User: The target is V-type ATP synthase subunit F from Desulfurococcus: MRKGRVLVIGDEYLALIGAAGGAHSIVYHNCGETTGKLREVASDYAVLITYKDILSECREILSLIDEEKTLIVELEKPREVSEARVREYYTEIARRYLGMEIPV

The starting antibody Fv, with heavy (HC) and light (LC) chains each numbered sequentially: VH: QVQLVQSGAEVKKPGASVKVSCKGSGYTFRPMILHWVRQAPGQRLEWIGEIVVIFGLPYYNQKFKGRVTLTVDISASTAYMELSSLRSEDTAVYYCAREILELPSRGSLDVWGQGTLVTVSS VL: DVVMTQSPLSLPVTPGEPASISCRSSQSLLDSDGFTYLNWYLQKPGQSPQLLIYGVSNRFSGVPDRFSGSGSGTDFTLKISRVEAEDVGVYYCMQSTQRPYTFGQGTKVEIK

Predicted structure:
């Protein structure tokens, strides 16, 4: 994937992975706080990575993003808490959307 | 809240290795980028490297010429820094520290361990 | 490596007086992502460093508003509007725009 700037909005897990991959990352706590931060951080993104639950709670995020230029990746938050499964899930996200090279 | 508790002081001979541990307290250890920083007596702080905890993915300061190894044991909520081929100039306090998640986040260290004195005696 | 240079290296103050610490980098700290990764830490005597300012001017949670950061490019300043006794220690600037991340020499702020 040829990348422009990436925005990640998620829990501490997703936000950390975004930061490690060089993305702009926002930890989501509530809609008002998140949209406030989003207005401060330029809106020129090629990709937004976030959870479906976040967009359901805070559809205003979409009004602050240029949906014609921005690919929106809506993730399911992992249900299982198995260490290995959680790591595999986030490894795939990091490789696919952030271009990170993570050793096996 | 989040705390980082490091292993105790160590005295080593030149040529030996040291392994300093950094144990996270609380349930948020996995979503961390941990940094290691040292401070020789009376000197400035010096960045050693960082590790993305969930992936065990390290980045090193080349100054250490492959003498440093950063690892994590997620099940034990513990990170480790191992420094080999010790020299007298490696005498320093070694810190682990967590990277902040607020933009701009890169390299901004909001939670620090208490430090571990490593003395390399000739 | 990016060289960070602080001045002054020693700054005696009387409580209640302002203090100003300069930090210069050997190259611009503006990253291609639009952020400037310049941070300030305080190391009080016998303690670990503590974060004061990140991203040039963002005050870390719990840091008193008497601390402020400013600057751009290669020139940065930390100001303390009214130094209190608890503010004594060594202040460090740090760049994290590019690896290896590097610190200034430190500025020792002390009473009198």
């Amino acid at each position: 994937m040829r990348k422009g700037r990436v925005l990640v909005i998620g829990d501490e897990y997703l936000a950390l992975i975004g930061a490690a991959g060089g993305a702009h990352s926002i930890v989501y706590h509530n809609c008002g706080e998140t949209t406030g931060k989003l207005r401060e951080v330029a809106s020129d993104y090629a990709v937004l990575i976030t959870y479906k639950d976040i967009l359901s709670e805070c559809r205003e995020i979409l009004s602050l993003i240029d949906e014609e230029k921005t690919l929106i990746v809506e993730l399911e938050k992992p249900r299982e808490v198995s260490e290995a499964r959680v790591r595999e899930y986030y490894t795939e996200i990091a490789r696919r959307y952030l271009g990170m090279e993570i050793p096996v | 809240q989040v705390q980082l508790v490091q292993s105790g002081a160590e005295v080593k001979k030149p040529g030996a290795s040291v392994k300093v541990s950094c144990k996270g307290s609380g349930y948020t250890f996995r979503p961390m980028i941990l940094h290691w920083v040292r401070q020789a007596p009376g000197q400035r702080l010096e960045w050693i490297g960082e590790i993305v905890v969930i992936f065990g993915l390290p980045y090193y300061n080349q100054k250490f010429k492959g003498r440093v190894t950063l690892t994590v044991d997620i099940s034990a909520s513990t990170a480790y820094m191992e420094l080999s081929s010790l020299r007298s100039e490696d005498t320093a306090v070694y810190y682990c520290a967590r990277e902040i998640l607020e933009l701009p986040s890169r390299g901004s260290l909001d939670v620090w361990g208490q430090g571990t004195l490593v003395t390399v005696s000739s | 490596d990016v060289v960070m240079t602080q001045s002054p290296l020693s700054l005696p103050v009387t409580p209640g007086e302002p203090a100003s610490i300069s930090c210069r980098s050997s190259q611009s700290l503006l990253d291609s992502d639009g952020f400037t990764y310049l941070n300030w830490y305080l190391q009080k005597p016998g303690q670990s460093p503590q974060l004061l300012i990140y991203g040039v001017s963002n005050r870390f949670s719990g840091v008193p508003d008497r601390f402020s950061g400013s600057g751009s490019g290669t020139d940065f300043t930390l100001k303390i509007s009214r130094v209190e006794a608890e503010d004594v220690g060594v202040y460090y600037c740090m760049q994290s725009t590019q690896r290896p991340y590097t610190f200034g020499q430190g500025t020792k702020v002390e009473i009198k």

All structures and outcomes here come from computation, not laboratory measurement.

What does HC Phe55→Thr + LC Gly34→Ala do?

Reply: It is predicted to bind far worse. HC Phe55, in CDR-H2, nestles among target Ile17, Tyr90, Thr91, Ala94, Met100 and Ile102, while LC Gly34, in CDR-L1, only grazes target Arg5. The variant has no reliable pose. Small, polar threonine probably underfills the hydrophobic pocket, though neither substitution is isolated.

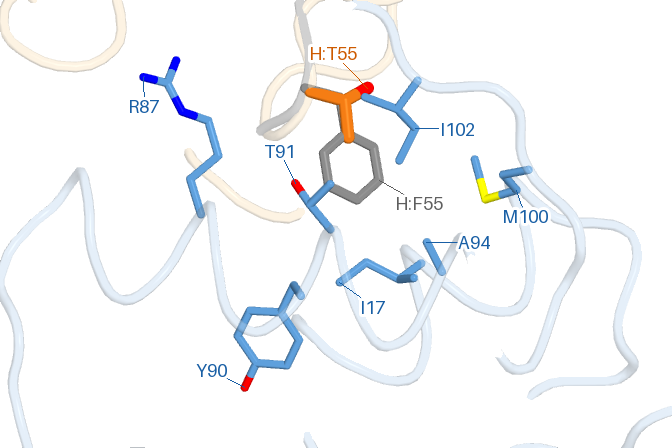
HC Phe55→Thr overlaid on the earlier pose near target Ile17 and Tyr90, with the old side chain gray, the new orange and target residues blue. Dashes in these pictures mark polar contacts in a single prediction; only those that persist from model to model count as bonds in the text.

User: What about LC Asp33→Glu + LC Phe35→Gln?

Reply: This pair ranks far worse. In CDR-L1, the LC Asp33 backbone hydrogen-bonds to target Arg5, and LC Phe35 rests against target His24. The variant's placement is uncertain, and either substitution could be responsible.

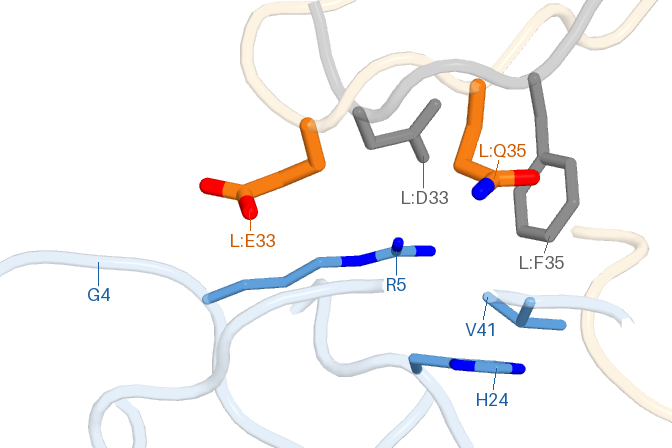
LC Asp33→Glu + LC Phe35→Gln beside target Arg5 and His24.

User: And HC Ile33→Gly + LC Phe35→Asn?

Reply: Predicted binding is far worse, with no dependable pose. HC Ile33, in CDR-H1, lies against Leu16 and Ala20 on a target helix. Glycine removes that side chain while asparagine replaces the ring beside target His24, so lost packing is a plausible cause.

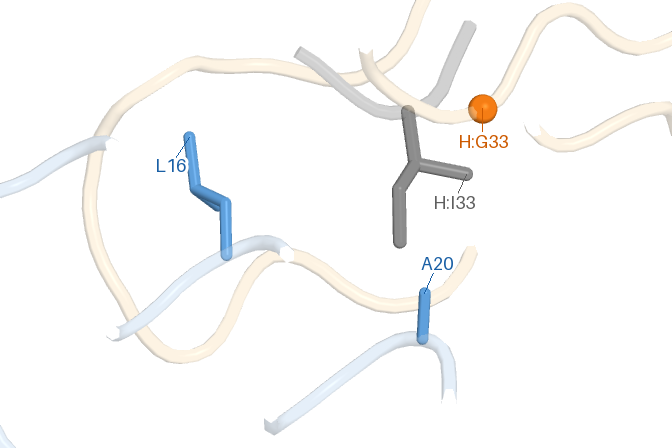
HC Ile33→Gly beside target Leu16 and Ala20.

User: How does HC Met32→Val + HC Phe55→Leu fare?

Reply: It ranks far worse and cannot be placed confidently. HC Met32 only brushes target Leu16. Leucine keeps HC position 55 hydrophobic but may fill the pocket less fully than a ring, and valine could separately disturb CDR-H1.

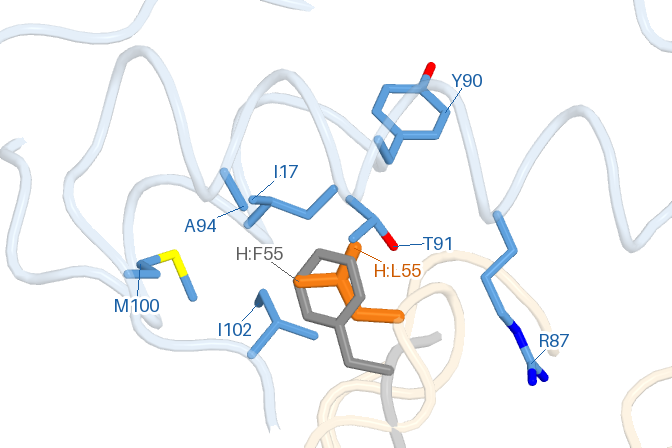
HC Phe55→Leu among target Ile17, Tyr90 and Met100.

User: What happens with HC Pro31→Tyr + HC Met32→Phe?

Reply: The variant is predicted to bind far worse. HC Pro31 sits against target Glu12 and Tyr13. The new contacts are unresolved, but losing a rigid proline and adding two bulky rings may reshape the loop.

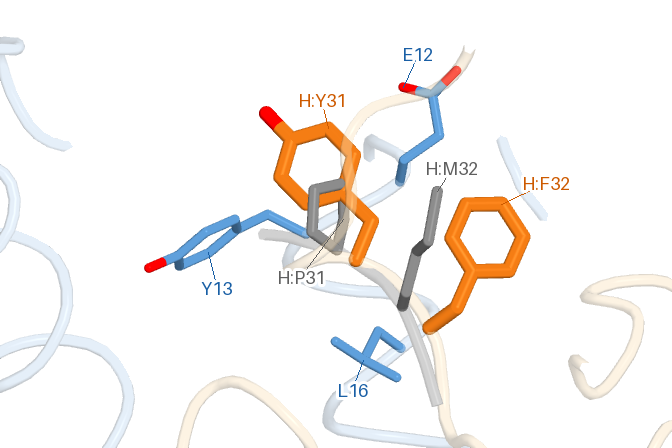
HC Pro31→Tyr + HC Met32→Phe near target Glu12, Tyr13 and Leu16.

User: And LC Asp33→Gly?

Reply: It ranks worse, without a trustworthy pose. Glycine could still make the backbone hydrogen bond to target Arg5, so aspartate perhaps helps hold that backbone in position.

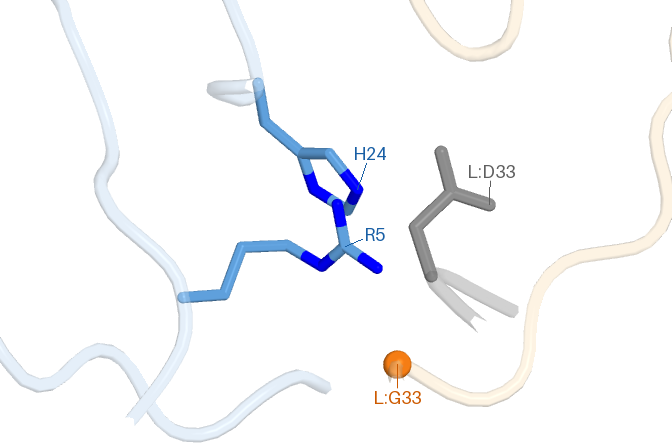
LC Asp33→Gly near target Arg5 and His24.

User: What does HC Leu101→His do?

Reply: It is expected to bind far worse. HC Leu101, in CDR-H3, contacts target Glu12, Leu16 and Val27. No clear pose emerges, but polar histidine probably suits this largely nonpolar patch poorly.

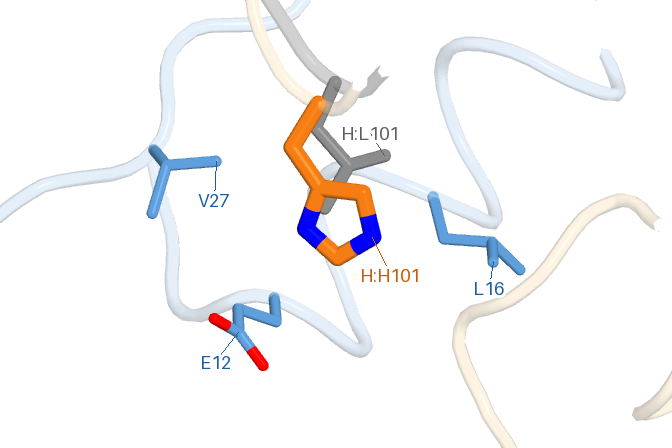
HC Leu101→His overlaid on the earlier pose, with target Glu12, Leu16 and Val27.

User: How about HC Met32→Tyr?

Reply: This ranks far worse, with uncertain placement. Methionine's marginal contact with target Leu16 does not explain so large a drop; tyrosine may crowd the antibody's own loop.

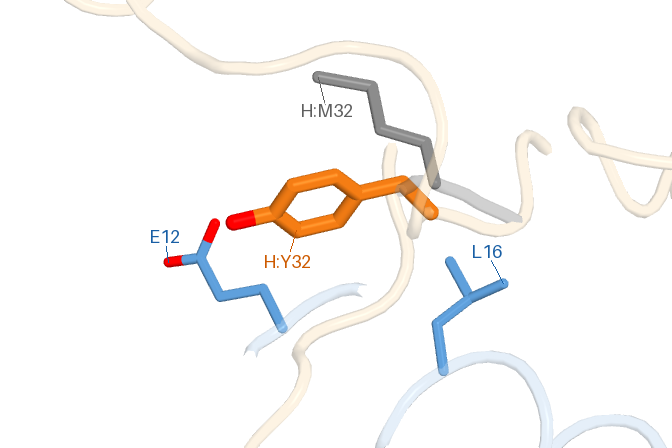
HC Met32→Tyr overlaid on the earlier pose, near target Glu12 and Leu16.

User: And HC Arg30→Ser?

Reply: It is predicted to bind better and replaces the starting design as the current lead. In CDR-H1, arginine packs against target Tyr13 and Glu83, hydrogen-bonding to the first and forming a salt bridge with the second. Serine keeps only the hydrogen bond. Elsewhere, LC Asp33 gains packing with target His24, and HC Leu103 loses packing with target Ser25. These contacts do not clearly explain the gain, though a short side chain may cost less to immobilize.

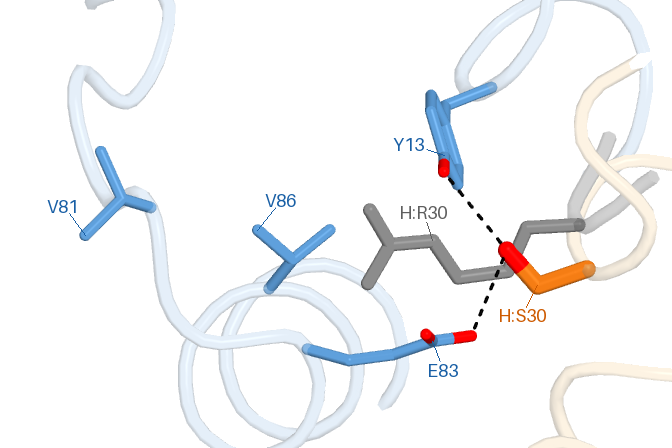
HC Arg30→Ser beside target Tyr13 and Glu83.

User: What about HC Ile33→Tyr + HC Leu103→Thr?

Reply: It ranks far worse than the current lead and has no convincing pose. HC Leu103 lies against target His24 and makes a backbone-to-backbone hydrogen bond with Ser25 on that target strand. Threonine might disturb this pairing, while tyrosine might crowd target Leu16 and Ala20.

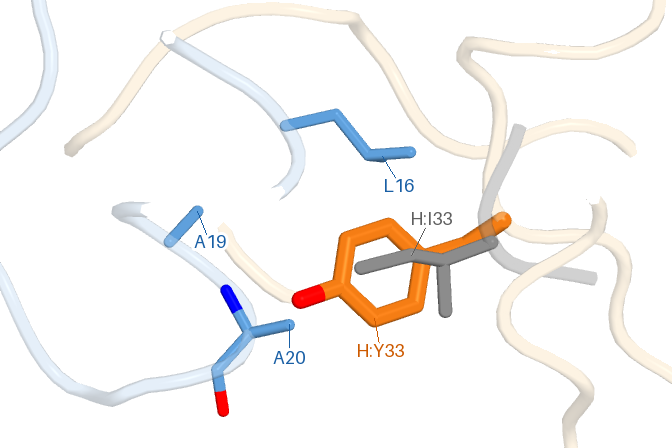
HC Ile33→Tyr near target Leu16, Ala19 and Ala20.

User: What does LC Phe35→Gln do alone?

Reply: It ranks about the same and is not kept. Packing with target His24 disappears and glutamine finds no lasting partner, while HC Ile33 picks up target Ala19. The ring looks dispensable here, which casts suspicion on LC Asp33→Glu in the earlier pair, although the background differs.

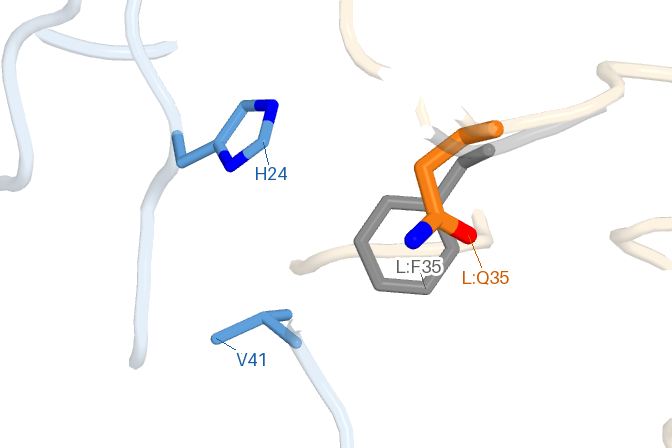
LC Phe35→Gln near target His24 and Val41.

User: And HC Phe55→Met?

Reply: Predicted binding is far worse, and the pose is unreliable. This single substitution suggests that hydrophobicity is not enough: the pocket around target Ile17 and Tyr90 seems to favor a broad, rigid ring, consistent with the threonine and leucine variants.

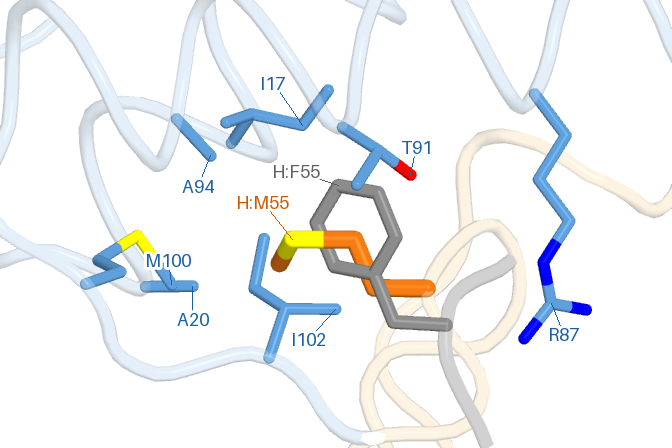
HC Phe55→Met among target Ile17, Met100 and Ile102.

User: How does HC Thr28→Ser fare?

Reply: Its rank is essentially unchanged, so the current lead stays. This CDR-H1 position goes from skimming target Tyr13 to skimming target Glu12, and HC Glu102 gains a hydrogen bond to the target Val27 backbone. Threonine's methyl group apparently adds little.

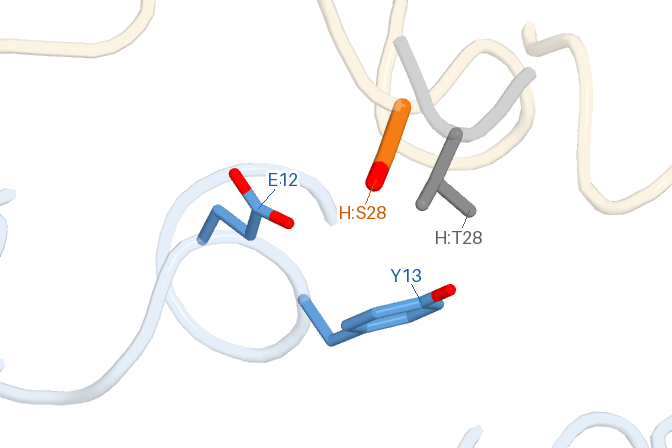
HC Thr28→Ser near target Glu12 and Tyr13.

User: What about HC Met32→Phe + HC Ile33→Trp?

Reply: The pair ranks far worse, with no settled pose. Two large rings may not fit where methionine grazes target Leu16 and isoleucine covers target Leu16 and Ala20.

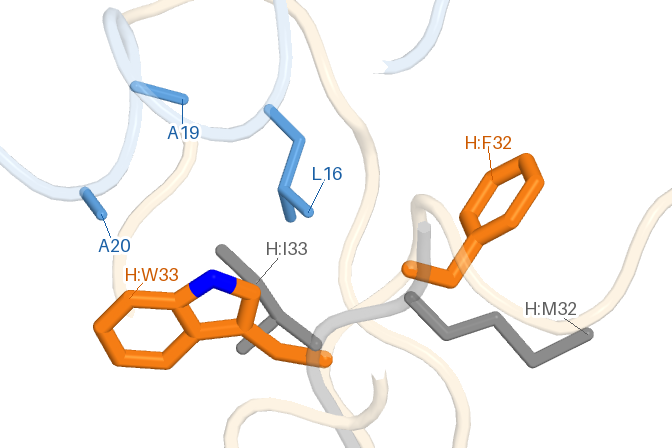
HC Met32→Phe + HC Ile33→Trp beside target Leu16, Ala19 and Ala20.

User: And HC Leu101→Arg + HC Leu103→Ile?

Reply: This variant is predicted to bind far worse, and its contacts cannot be assigned. Arginine would bring a charge to leucine's place against target Leu16, while isoleucine's branching could alter the fit at target His24 and Ser25. Either may contribute.

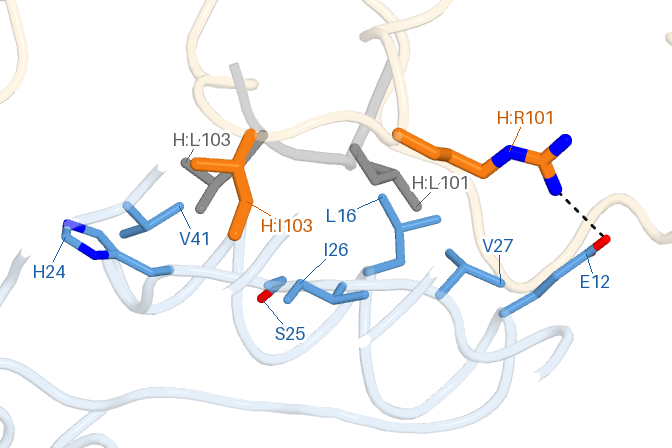
HC Leu101→Arg + HC Leu103→Ile near target Leu16, His24 and Ser25.

User: What happens with HC Thr28→Ser + HC Pro104→Gly?

Reply: It ranks far better and becomes the current lead. HC position 28 grazes target Tyr13 before and after, and neither residue at HC position 104 holds a target contact. HC Ser30 trades its hydrogen bond with target Tyr13 for packing, and the LC Ser32 backbone gains a hydrogen bond to target Arg5. Since HC Thr28→Ser alone is neutral, glycine is implicated, by itself or together with serine. Direct contacts do not explain this; glycine may let CDR-H3 settle with less strain.

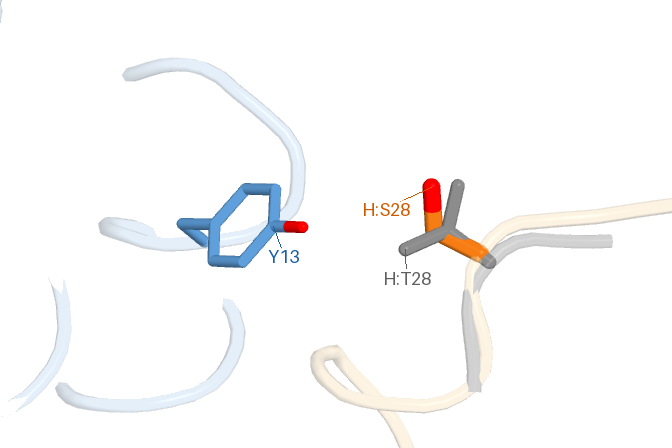
HC Thr28→Ser beside target Tyr13.

User: How about LC Asp33→Gln + LC Phe35→Thr?

Reply: It is predicted to bind worse and is not kept. LC Asp33 makes backbone hydrogen bonds to target Arg5 and His24 and leans on the latter. Glutamine instead packs against target Arg5 and bonds to its backbone, while threonine replaces ring packing at target His24 with a hydrogen bond. LC Asp31 gains a salt bridge to target Arg5, and HC Leu57 meets target Pro103. However, LC Ser32 loses its bond to target Arg5, and HC Leu101 loses packing with target Glu12 and Ala15. The losses seem to outweigh the gains.

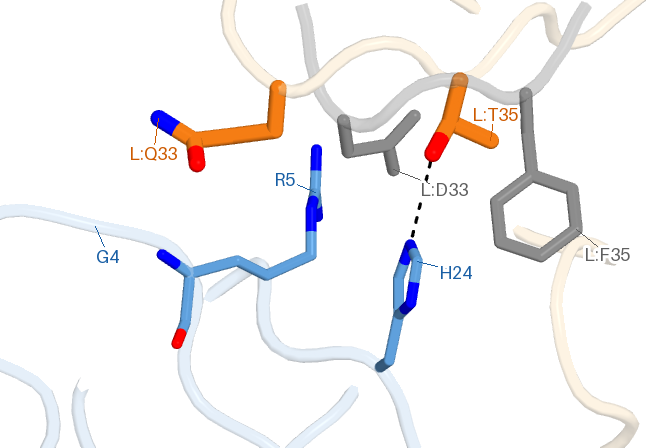
LC Asp33→Gln + LC Phe35→Thr beside target Arg5 and His24.

User: Which design ranks best overall?

Reply: The one carrying HC Thr28→Ser + HC Arg30→Ser + HC Pro104→Gly, which has a confidently modelled interface and is predicted to bind far better than the start: VH: QVQLVQSGAEVKKPGASVKVSCKGSGYSFSPMILHWVRQAPGQRLEWIGEIVVIFGLPYYNQKFKGRVTLTVDISASTAYMELSSLRSEDTAVYYCAREILELGSRGSLDVWGQGTLVTVSS VL: DVVMTQSPLSLPVTPGEPASISCRSSQSLLDSDGFTYLNWYLQKPGQSPQLLIYGVSNRFSGVPDRFSGSGSGTDFTLKISRVEAEDVGVYYCMQSTQRPYTFGQGTKVEIK

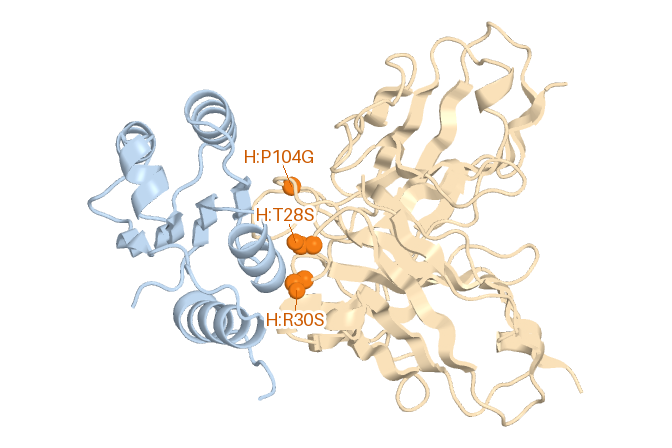
The final complex, with the target pale blue, the binder pale orange and side chains that differ from the start as orange spheres.

User: What does this target want from a binder?

Reply: The predictions favor a closely fitted hydrophobic core. That means phenylalanine at HC 55 in the pocket around target Ile17, Tyr90 and Met100, medium-sized isoleucine at HC 33 against target Leu16 and Ala20, and leucines at HC 101 and 103 spanning target Leu16 and the strand from His24 to Val27. The evidence for HC 33 and 103 comes only from paired substitutions.

At the rim, they favor small, polar serine at HC 30, which in the final model packs against target Tyr13 and hydrogen-bonds to target Glu83. They also favor aspartate at LC 33, with its backbone bonds to target Arg5 and His24, and flexible glycine at HC 104. HC 28 tolerates serine, and LC 35 tolerates glutamine.

The predictions argue against replacing the HC 55 ring, putting histidine or a charge at HC 101, exchanging LC Asp33, or adding aromatic bulk at HC 31 to 33, even where the existing residue hardly meets the target.